# Mutating a minibinder against a SET domain methyltransferase

The target is a SET domain-containing protein-lysine N-methyltransferase from Robiginitomaculaceae, and the sequence used here may be just one domain of it. Its partner was a helical minibinder of 86 residues.

Target sequence: MRVRQNDFYKQSATKFVRRKAMHNPFITDNPHVEVRQTEKGRGVFALKDIPAGQLIAEFVGNIYESDLATQLPTKMVNHALQISPTQYMYAENRLAEIINHSCDPNCGINSLTKVVSIKCIRSGEEITWDYAMTEMSDWKLGNCLCGAQRCRGIVGSFLDLPENIKREYLAKGIVSDWIRKELLLSF

Starting binder sequence: NKEYRKKADEIEKDADKLTLNTTAEEKKKLLKKMLDALNKYLPKSTNESLSKAVAAMKEKLEKMIKDPDKVSAFDIKRLGMKDLIQ

Modelled complex:
């Protein structure tokens, strides 16, 4: 199996002035949010009130098979979005990849790769989703700093979620389609 | 922790060198290096969340060390040693 790559990140210095708007390392495809640098790193924040049910961002990038890990940098393998039992998606510095985790999020996952609001998000609030909504591997996000009252401390697989949280996320339809399919197949 | 980050960077570079020809013993050696780094540079902490994360990583590493023939390069690269702090 081979990873299909595209050449999207090469840049030329010859068109600097005309490409000033294109020098933004973050591809912002939602005018109602912005990337901000905070003391805890980068995050995505609402610029206005956003009703529930809105598409905030979509993951994009190359798709990699897990069995080709010897050909990929560790950074890519470690930070990629799981989209099937064996496939992972990665693109550096895209809007969706900058969105931080919360154990009490205001967004969820629709379809496979879409980050959608699940409640009204007020202007100035950070956009967040629960990384367990797409993950069934042994990957872990340790030392969670989300600050939520129901913070789990460690974030990982959907299967590691408390049963009430699993039921909540499934009932709301905010878990990646690939996880829902796996749950039906595994009984 | 500055020393842990430096060690984790070194380990990431080691993981980048894994190939299809890497033996189970070579993988085991890298896994032990990871476990040693946790023990030496991230000892018991007053931060409860970090302590739980470190304990979970140690348990996973110990399990992998016991059966390195079943450990792939993908498994090692997904461990997230650098993500334990900050």
């Amino acid at each position: 199996m081979r990873v299909r790559q595209n050449d999207f990140y090469k840049q030329s210095a010859t068109k600097f002035v005309r490409r000033k708007a294109m020098h933004n390392p973050f591809i912002t495809d939602n005018p109602h949010v912005e990337v901000r640098q905070t003391e805890k790193g980068r995050g995505v924040f609402a610029l206005k009130d956003i009703p529930a049910g809105q598409l905030i961002a979509e993951f994009v990038g190359n798709i990699y098979e897990s069995d080709l890990a010897t050909q990929l940098p560790t950074k890519m393998v470690n930070h990629a979005l799981q989209i099937s039992p064996t496939q992972y998606m990665y693109a550096e510095n895209r809007l969706a990849e900058i969105i931080n985790h919360s154990c009490d999020p205001n967004c969820g996952i629709n379809s496979l790769t879409k980050v959608v609001s699940i409640k009204c998000i007020r202007s100035g609030e950070e956009i967040t989703w629960d990384y367990a909504m797409t993950e069934m591997s042994d990957w872990k996000l340790g030392n969670c700093l989300c600050g939520a009252q129901r913070c789990r401390g460690i974030v990982g697989s959907f299967l590691d979620l408390p049963e009430n949280i699993k039921r909540e996320y499934l009932a709301k339809g905010i878990v990646s389609d690939w996880i829902r399919k796996e749950l039906l197949l595994s009984f | 922790n500055k020393e842990y980050r430096k060690k984790a960077d070194e380990i990431e570079k080691d993981a980048d060198k894994l190939t299809l020809n890497t033996t189970a013993e070579e993988k085991k050696k890298l896994l032990k290096k990871m476990l040693d780094a946790l023990n030496k540079y991230l000892p018991k902490s007053t931060n409860e969340s970090l302590s739980k994360a470190v304990a979970a990583m140690k348990e996973k590493l110990e399990k992998m060390i016991k059966d390195p023939d079943k450990v792939s390069a993908f498994d090692i690269k997904r461990l997230g040693m650098k993500d334990l702090i900050q």

The site had two main parts. One was a largely helical stretch from S66 to H79, with Y88 on a nearby strand, and the other was a run of mostly loop residues from E135 to I154.

Every structure and binding outcome here was computed, and none was measured. Each variant was built on the best design so far, the incumbent, and compared with it. Mutations always refer to the binder.

## K77Y

In silico, K77Y sent affinity far below that of the starting design. The binder's K77, on helix 4, had hydrogen bonded to the backbone of target A69 and L72 while lying against A69, T74 and V77. The tyrosine variant could not be docked reliably. A rigid ring probably cannot follow lysine's flexible path to those backbone oxygens.

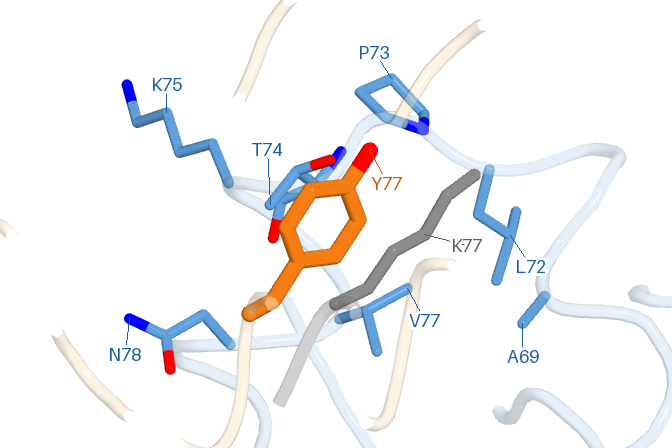
K77Y laid onto the earlier pose near target A69, L72, T74 and V77, with the old side chain gray, the new one orange and the target's residues blue. Only one of the repeated predictions is pictured each time, with dashes for its possible hydrogen bonds; only those that persist from model to model count as bonds in the text.

## K77V

With K77V, predicted affinity fell steeply. Valine is short and branched, with no side-chain donor for the target's A69 and L72 backbone, and no dependable complex emerged. Excess bulk, then, was unlikely to be the only difficulty at this position.

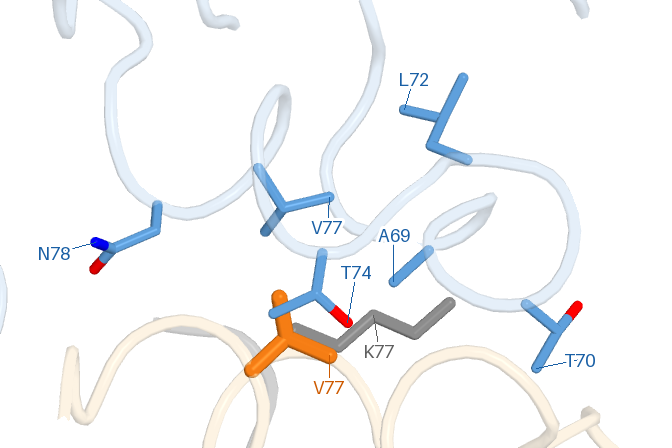
K77V overlaid on the earlier pose beside target A69, L72, T74 and V77.

## A53W and K77F

The A53W and K77F form performed far worse in the model than the incumbent. The binder's small A53, on helix 3, had rested against target G142 and I154, where tryptophan might not fit, and phenylalanine removed K77's hydrogen bonding. The resulting pose was uncertain. Losing the lysine could have been enough, so this said little about A53W alone.

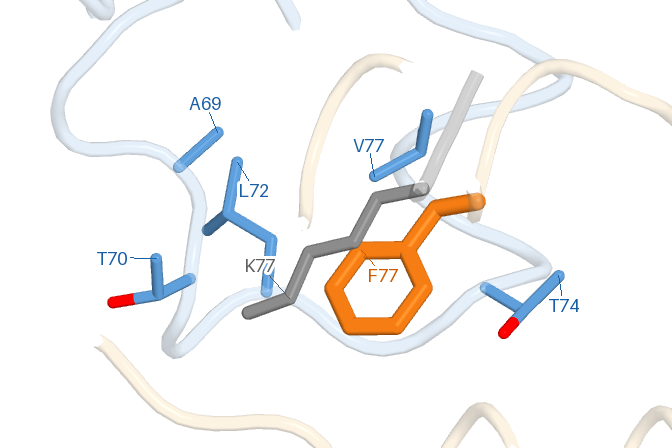
K77F with target A69, T70, L72, T74 and V77.

## A73R

A73R was predicted to give the target a much looser partner. The binder's A73, on helix 4, had only grazed target A69 and T70, and the arginine variant found no convincing placement. Crowding is possible, but such light contacts do not explain the loss.

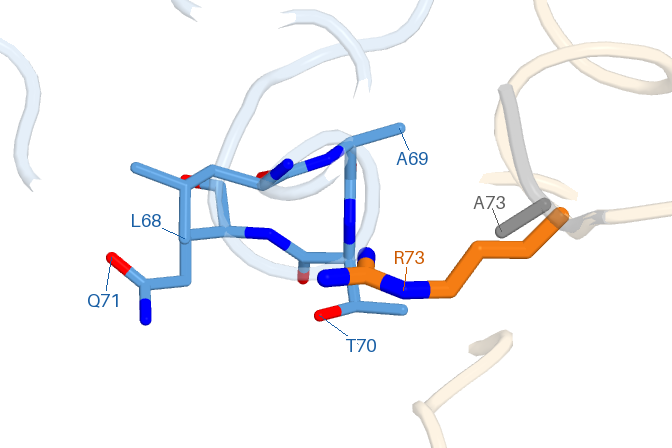
A73R laid onto the earlier pose near target A69 and T70.

## K60T

K60T was predicted to make a far better binder. On helix 3, K60 had packed against target D138 and hydrogen bonded to its backbone. Threonine kept the packing and formed a hydrogen bond with target K140 instead. A short, neutral hydroxyl side chain may suit this loop better than a positive charge close to K140.

Elsewhere, the binder's S49 gained a hydrogen bond to the target's C144 backbone, D16 added one to T74, and L20 reached D67. Binder K77 let go of target A69, and A53 of G142, so the benefit may have come partly from this wider resettling. The K60T variant became the incumbent.

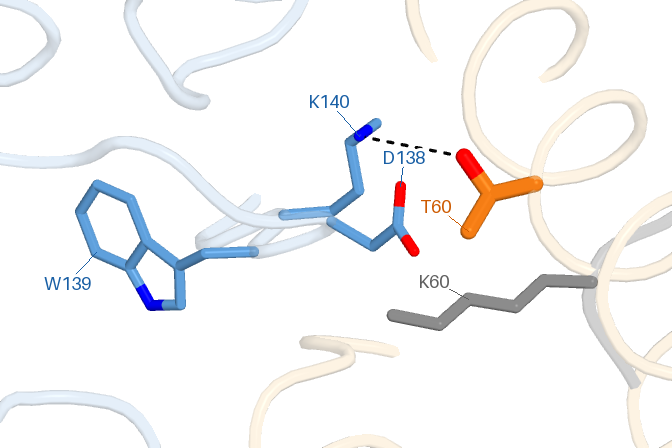
K60T with target D138, W139 and K140.

## R78F

Once R78F was introduced, the modelled interaction weakened drastically. The binder's R78, on helix 4, had formed a salt bridge with target E135, hydrogen bonded to the backbone of V77 and A80, and packed against V77, Y88 and W139. Phenylalanine offers a packing surface but neither charge nor side-chain donors, which may be why no credible pose remained.

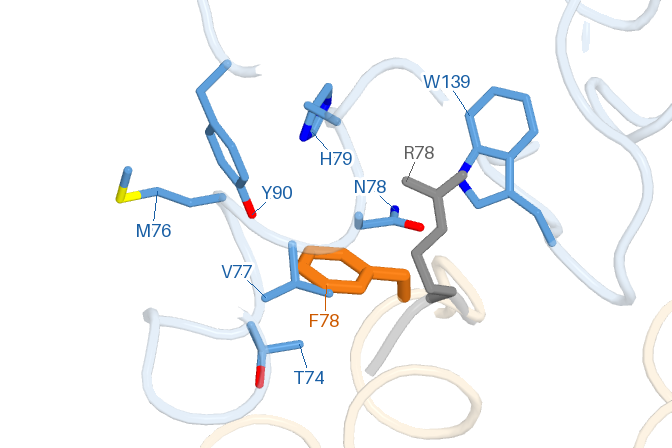
R78F overlaid on the earlier pose near target V77, N78, H79 and W139.

## D16E

The computed affinity of D16E was on par with the incumbent's. On helix 1, D16 had hydrogen bonded to both the side chain and backbone of target T74. Glutamate kept those bonds and packed against T74, but the bond from its own backbone disappeared, as did packing by binder E12 and A15. The longer acid looked like an even trade, and D16 stayed.

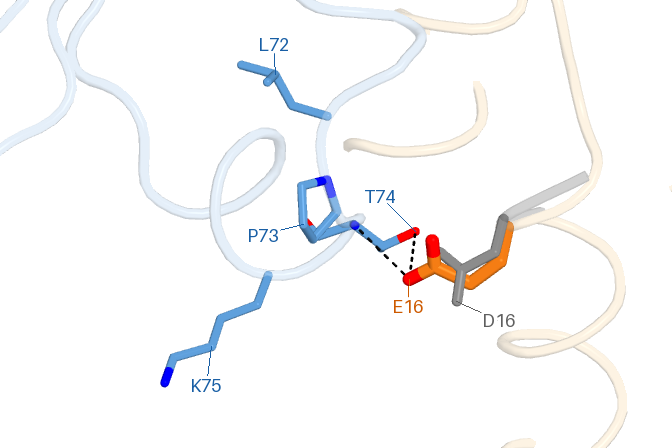
D16E with target P73, T74 and K75.

## G80A

For G80A, predicted affinity dropped sharply. The binder's G80, in the loop after helix 4, had made a backbone-to-backbone hydrogen bond with target K140. Alanine lost it and merely brushed N78, L141 and G142. The binder gained contacts with target W139 but gave up others with K140, C151 and I154. Glycine may have allowed a close approach or backbone shape that even a methyl group disturbs.

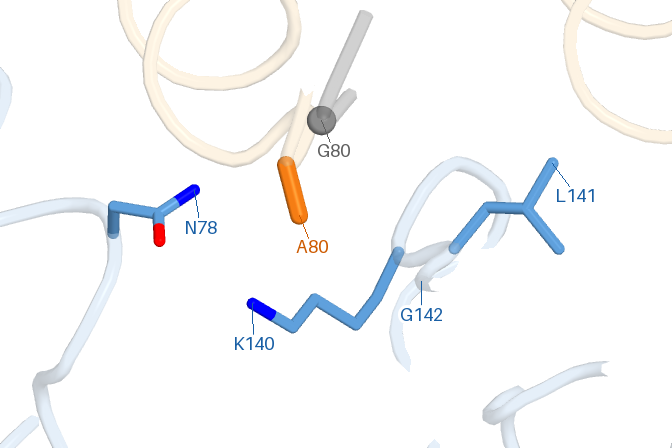
G80A with target N78, K140, L141 and G142.

## T19F

The T19F form fared far worse than the incumbent in the calculation. The binder's T19, in the loop after helix 1, had made only glancing contact with target T70. The phenylalanine variant had no trustworthy pose, and the contacts leave the cause unclear.

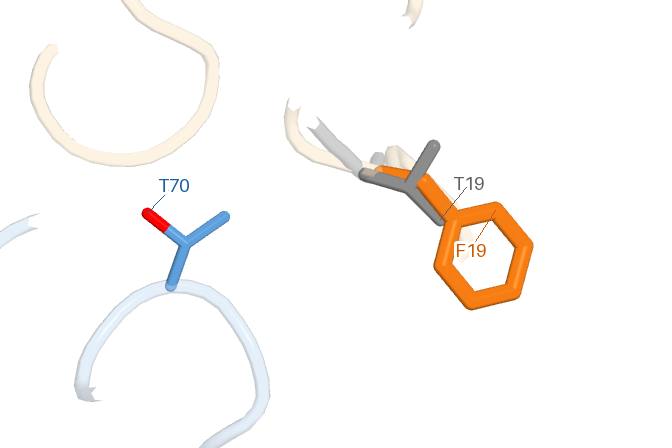
T19F laid onto the earlier pose beside target T70.

## S49R

S49R was expected to make a looser partner, though the loss was moderate. On helix 3, S49 had hydrogen bonded to target N143 and the backbone of C144. Arginine only skimmed N143, C144, L145 and G153, and the binder's K52 lost its bond to the target's C151 backbone. Arginine has donors to spare, but probably held them too far out for this loop.

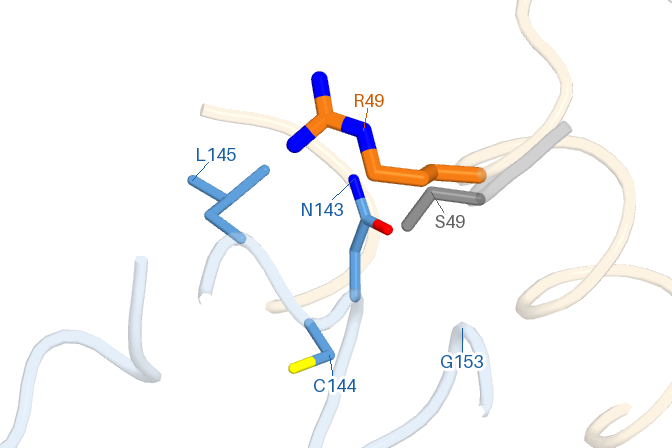
S49R with target N143, C144, L145 and G153.

## K63A and F74I

Together, K63A and F74I were predicted to make a better binder. On helix 3, K63 had formed a salt bridge with target D138, whereas alanine packed against W139. On helix 4, isoleucine kept F74's contacts with target S66, A69 and Y88 but no longer touched V77.

The pose shifted. The binder's M64 and the backbone of K70 engaged target W139, and T60 bonded to the K140 backbone, while S49 lost its hydrogen bonds. Smaller side chains may have let the binder settle around the tryptophan, although neither mutation can be credited alone. Both joined K60T in the new incumbent.

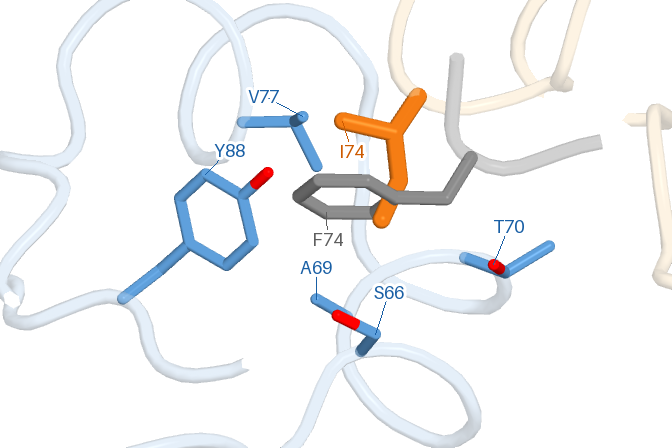
F74I with target S66, A69, V77 and Y88.

## L20F and A63S

With L20F and A63S, the modelled interaction weakened greatly. The binder's loop residue L20 had lain against target D67 and T70, and A63 against W139. The pair left no well-defined complex. Either a bulkier ring beside the target helix or a hydroxyl beside the tryptophan could have been responsible.

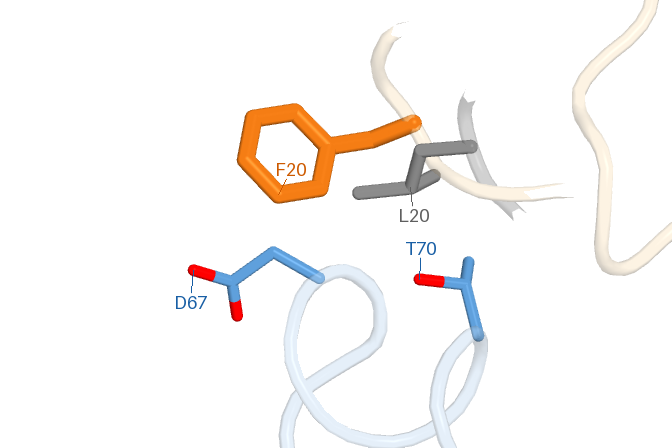
L20F with target D67 and T70.

## K77N

In silico, K77N reduced affinity severely. In this incumbent, the binder's K77 hydrogen bonded to the backbone of target T70 and L72 and packed against T74 and V77. Asparagine can donate hydrogen bonds, yet this variant also lacked a reliable pose. Taken with tyrosine and valine, it suggested that the site favors lysine's combination of reach, flexibility and positive charge.

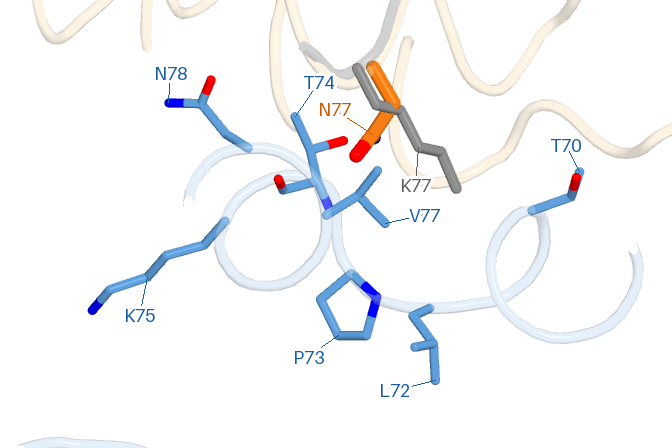
K77N overlaid on the earlier pose near target T70, L72, T74 and V77.

## L20Y and A63I

For L20Y with A63I, predicted affinity plunged. Tyrosine replaced the leucine against target D67 and T70, and isoleucine enlarged the side chain facing W139. The model could not place this binder with confidence. Both aromatic replacements of L20 had come with a change at position 63, so the effects could not be separated.

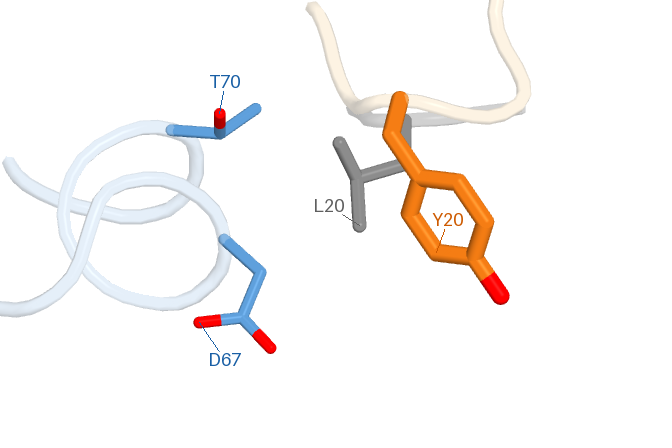
L20Y laid onto the earlier pose beside target D67 and T70.

## A63E and L79Q

The A63E and L79Q form performed much worse in prediction. The binder's A63 had packed against target W139, and L79, on helix 4, against L141. Both replacements kept only faint contact with those partners. Binder A15 and D16 also lost contacts with target T74, despite new packing on N143 and T70. Polar side chains plausibly suited these hydrophobic partners poorly, but the share of each was unknown.

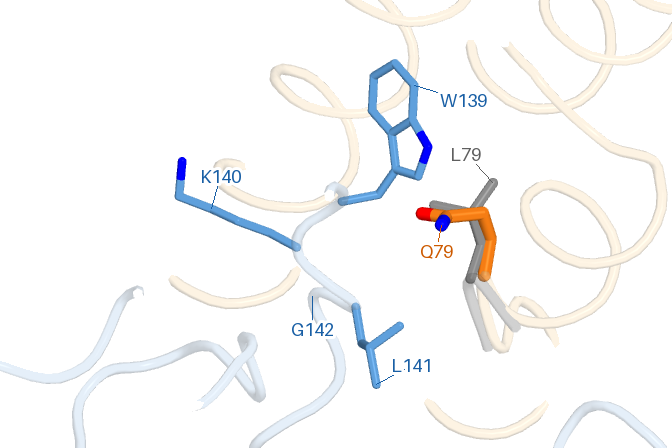
L79Q with target W139, K140, L141 and G142.

## D16L

D16L was predicted to give the target a far looser partner. Leucine is close to aspartate in shape but cannot make its side-chain hydrogen bonds to target T74, and the binding mode became uncertain. Since glutamate had been tolerated, the polar end of the side chain seemed to matter more than its exact length.

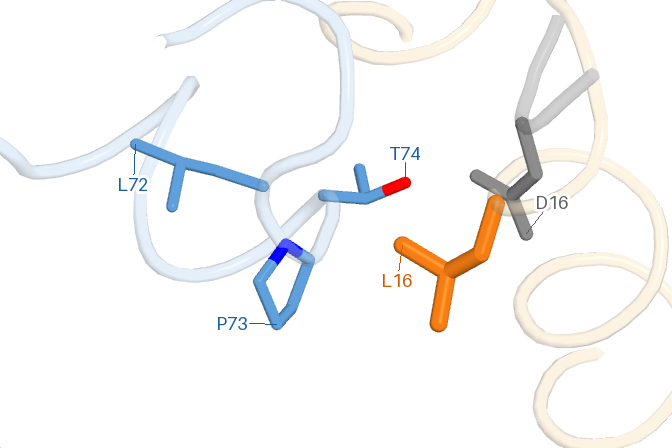
D16L with target L72, P73 and T74.

## A15L

A15L left a much poorer binder in the model. The methyl group of the binder's A15, on helix 1, had packed against target T74. With leucine there was no secure pose, perhaps because the larger side chain kept helix 1 too far away for neighboring D16 to bond.

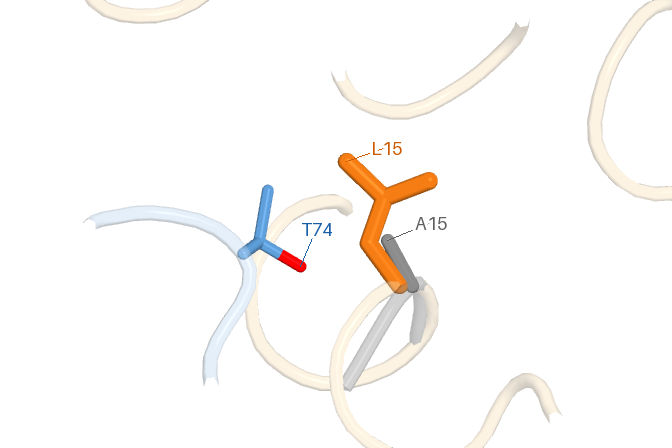
A15L overlaid on the earlier pose beside target T74.

## L50K and D83F

Once L50K and D83F were introduced, the computed interaction weakened moderately. The binder's L50, on helix 3, had packed against target L145, which lysine hardly reached. D83, in the last loop, had hydrogen bonded to target N78 and, through its own backbone, to N143. Phenylalanine made only marginal contact with N143 and L145. Either the lost packing or the lost polar bonds could account for the decline.

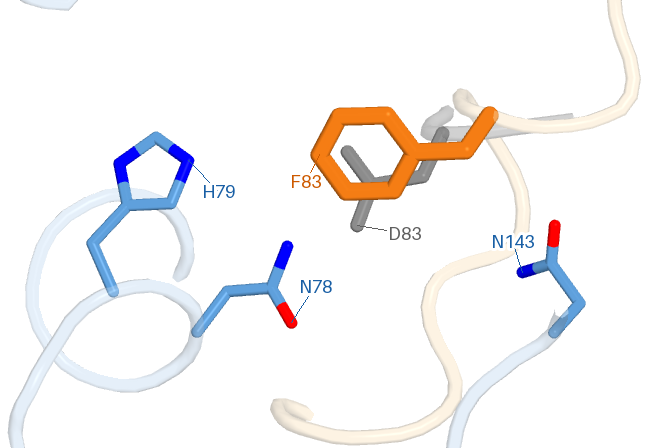
D83F with target N78, H79 and N143.

## The final design

The best design overall carried K60T, K63A and F74I. It was predicted to bind far better than the starting design, with a confidently modelled interface.

Final binder sequence: NKEYRKKADEIEKDADKLTLNTTAEEKKKLLKKMLDALNKYLPKSTNESLSKAVAAMKETLEAMIKDPDKVSAIDIKRLGMKDLIQ

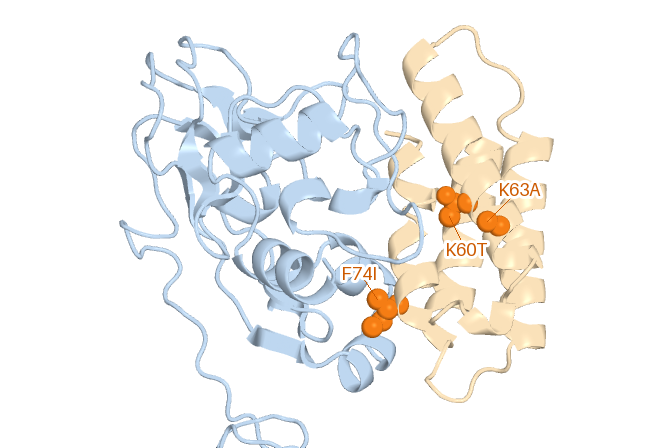
The whole final complex, with the target pale blue, the binder pale orange and the side chains that differ from the start as orange spheres.

## What the predictions favor

Along the target's helical stretch, the predictions favored precise polar contacts. Binder position 77 needed lysine to reach the target backbone, and position 78 did best with arginine, paired with target E135. Position 16 accepted either acid against target T74, with a small alanine beside it at 15. Isoleucine at 74 served against target S66, A69 and Y88.

Along the target's loop, they favored compact side chains. Threonine at binder position 60, bonding to target K140, was the clearest gain, and G80 and S49 beat larger replacements in the earlier pose. The evidence for A63 against target W139, leucines at 20, 50 and 79, and D83 near target N78 came only from paired mutations, so it is less certain.

The models argue against swapping hydrogen-bonding side chains for hydrophobic ones at binder positions 16, 77 and 78, and against adding bulk at 15, 19 or 73, even where the existing contact looks slight.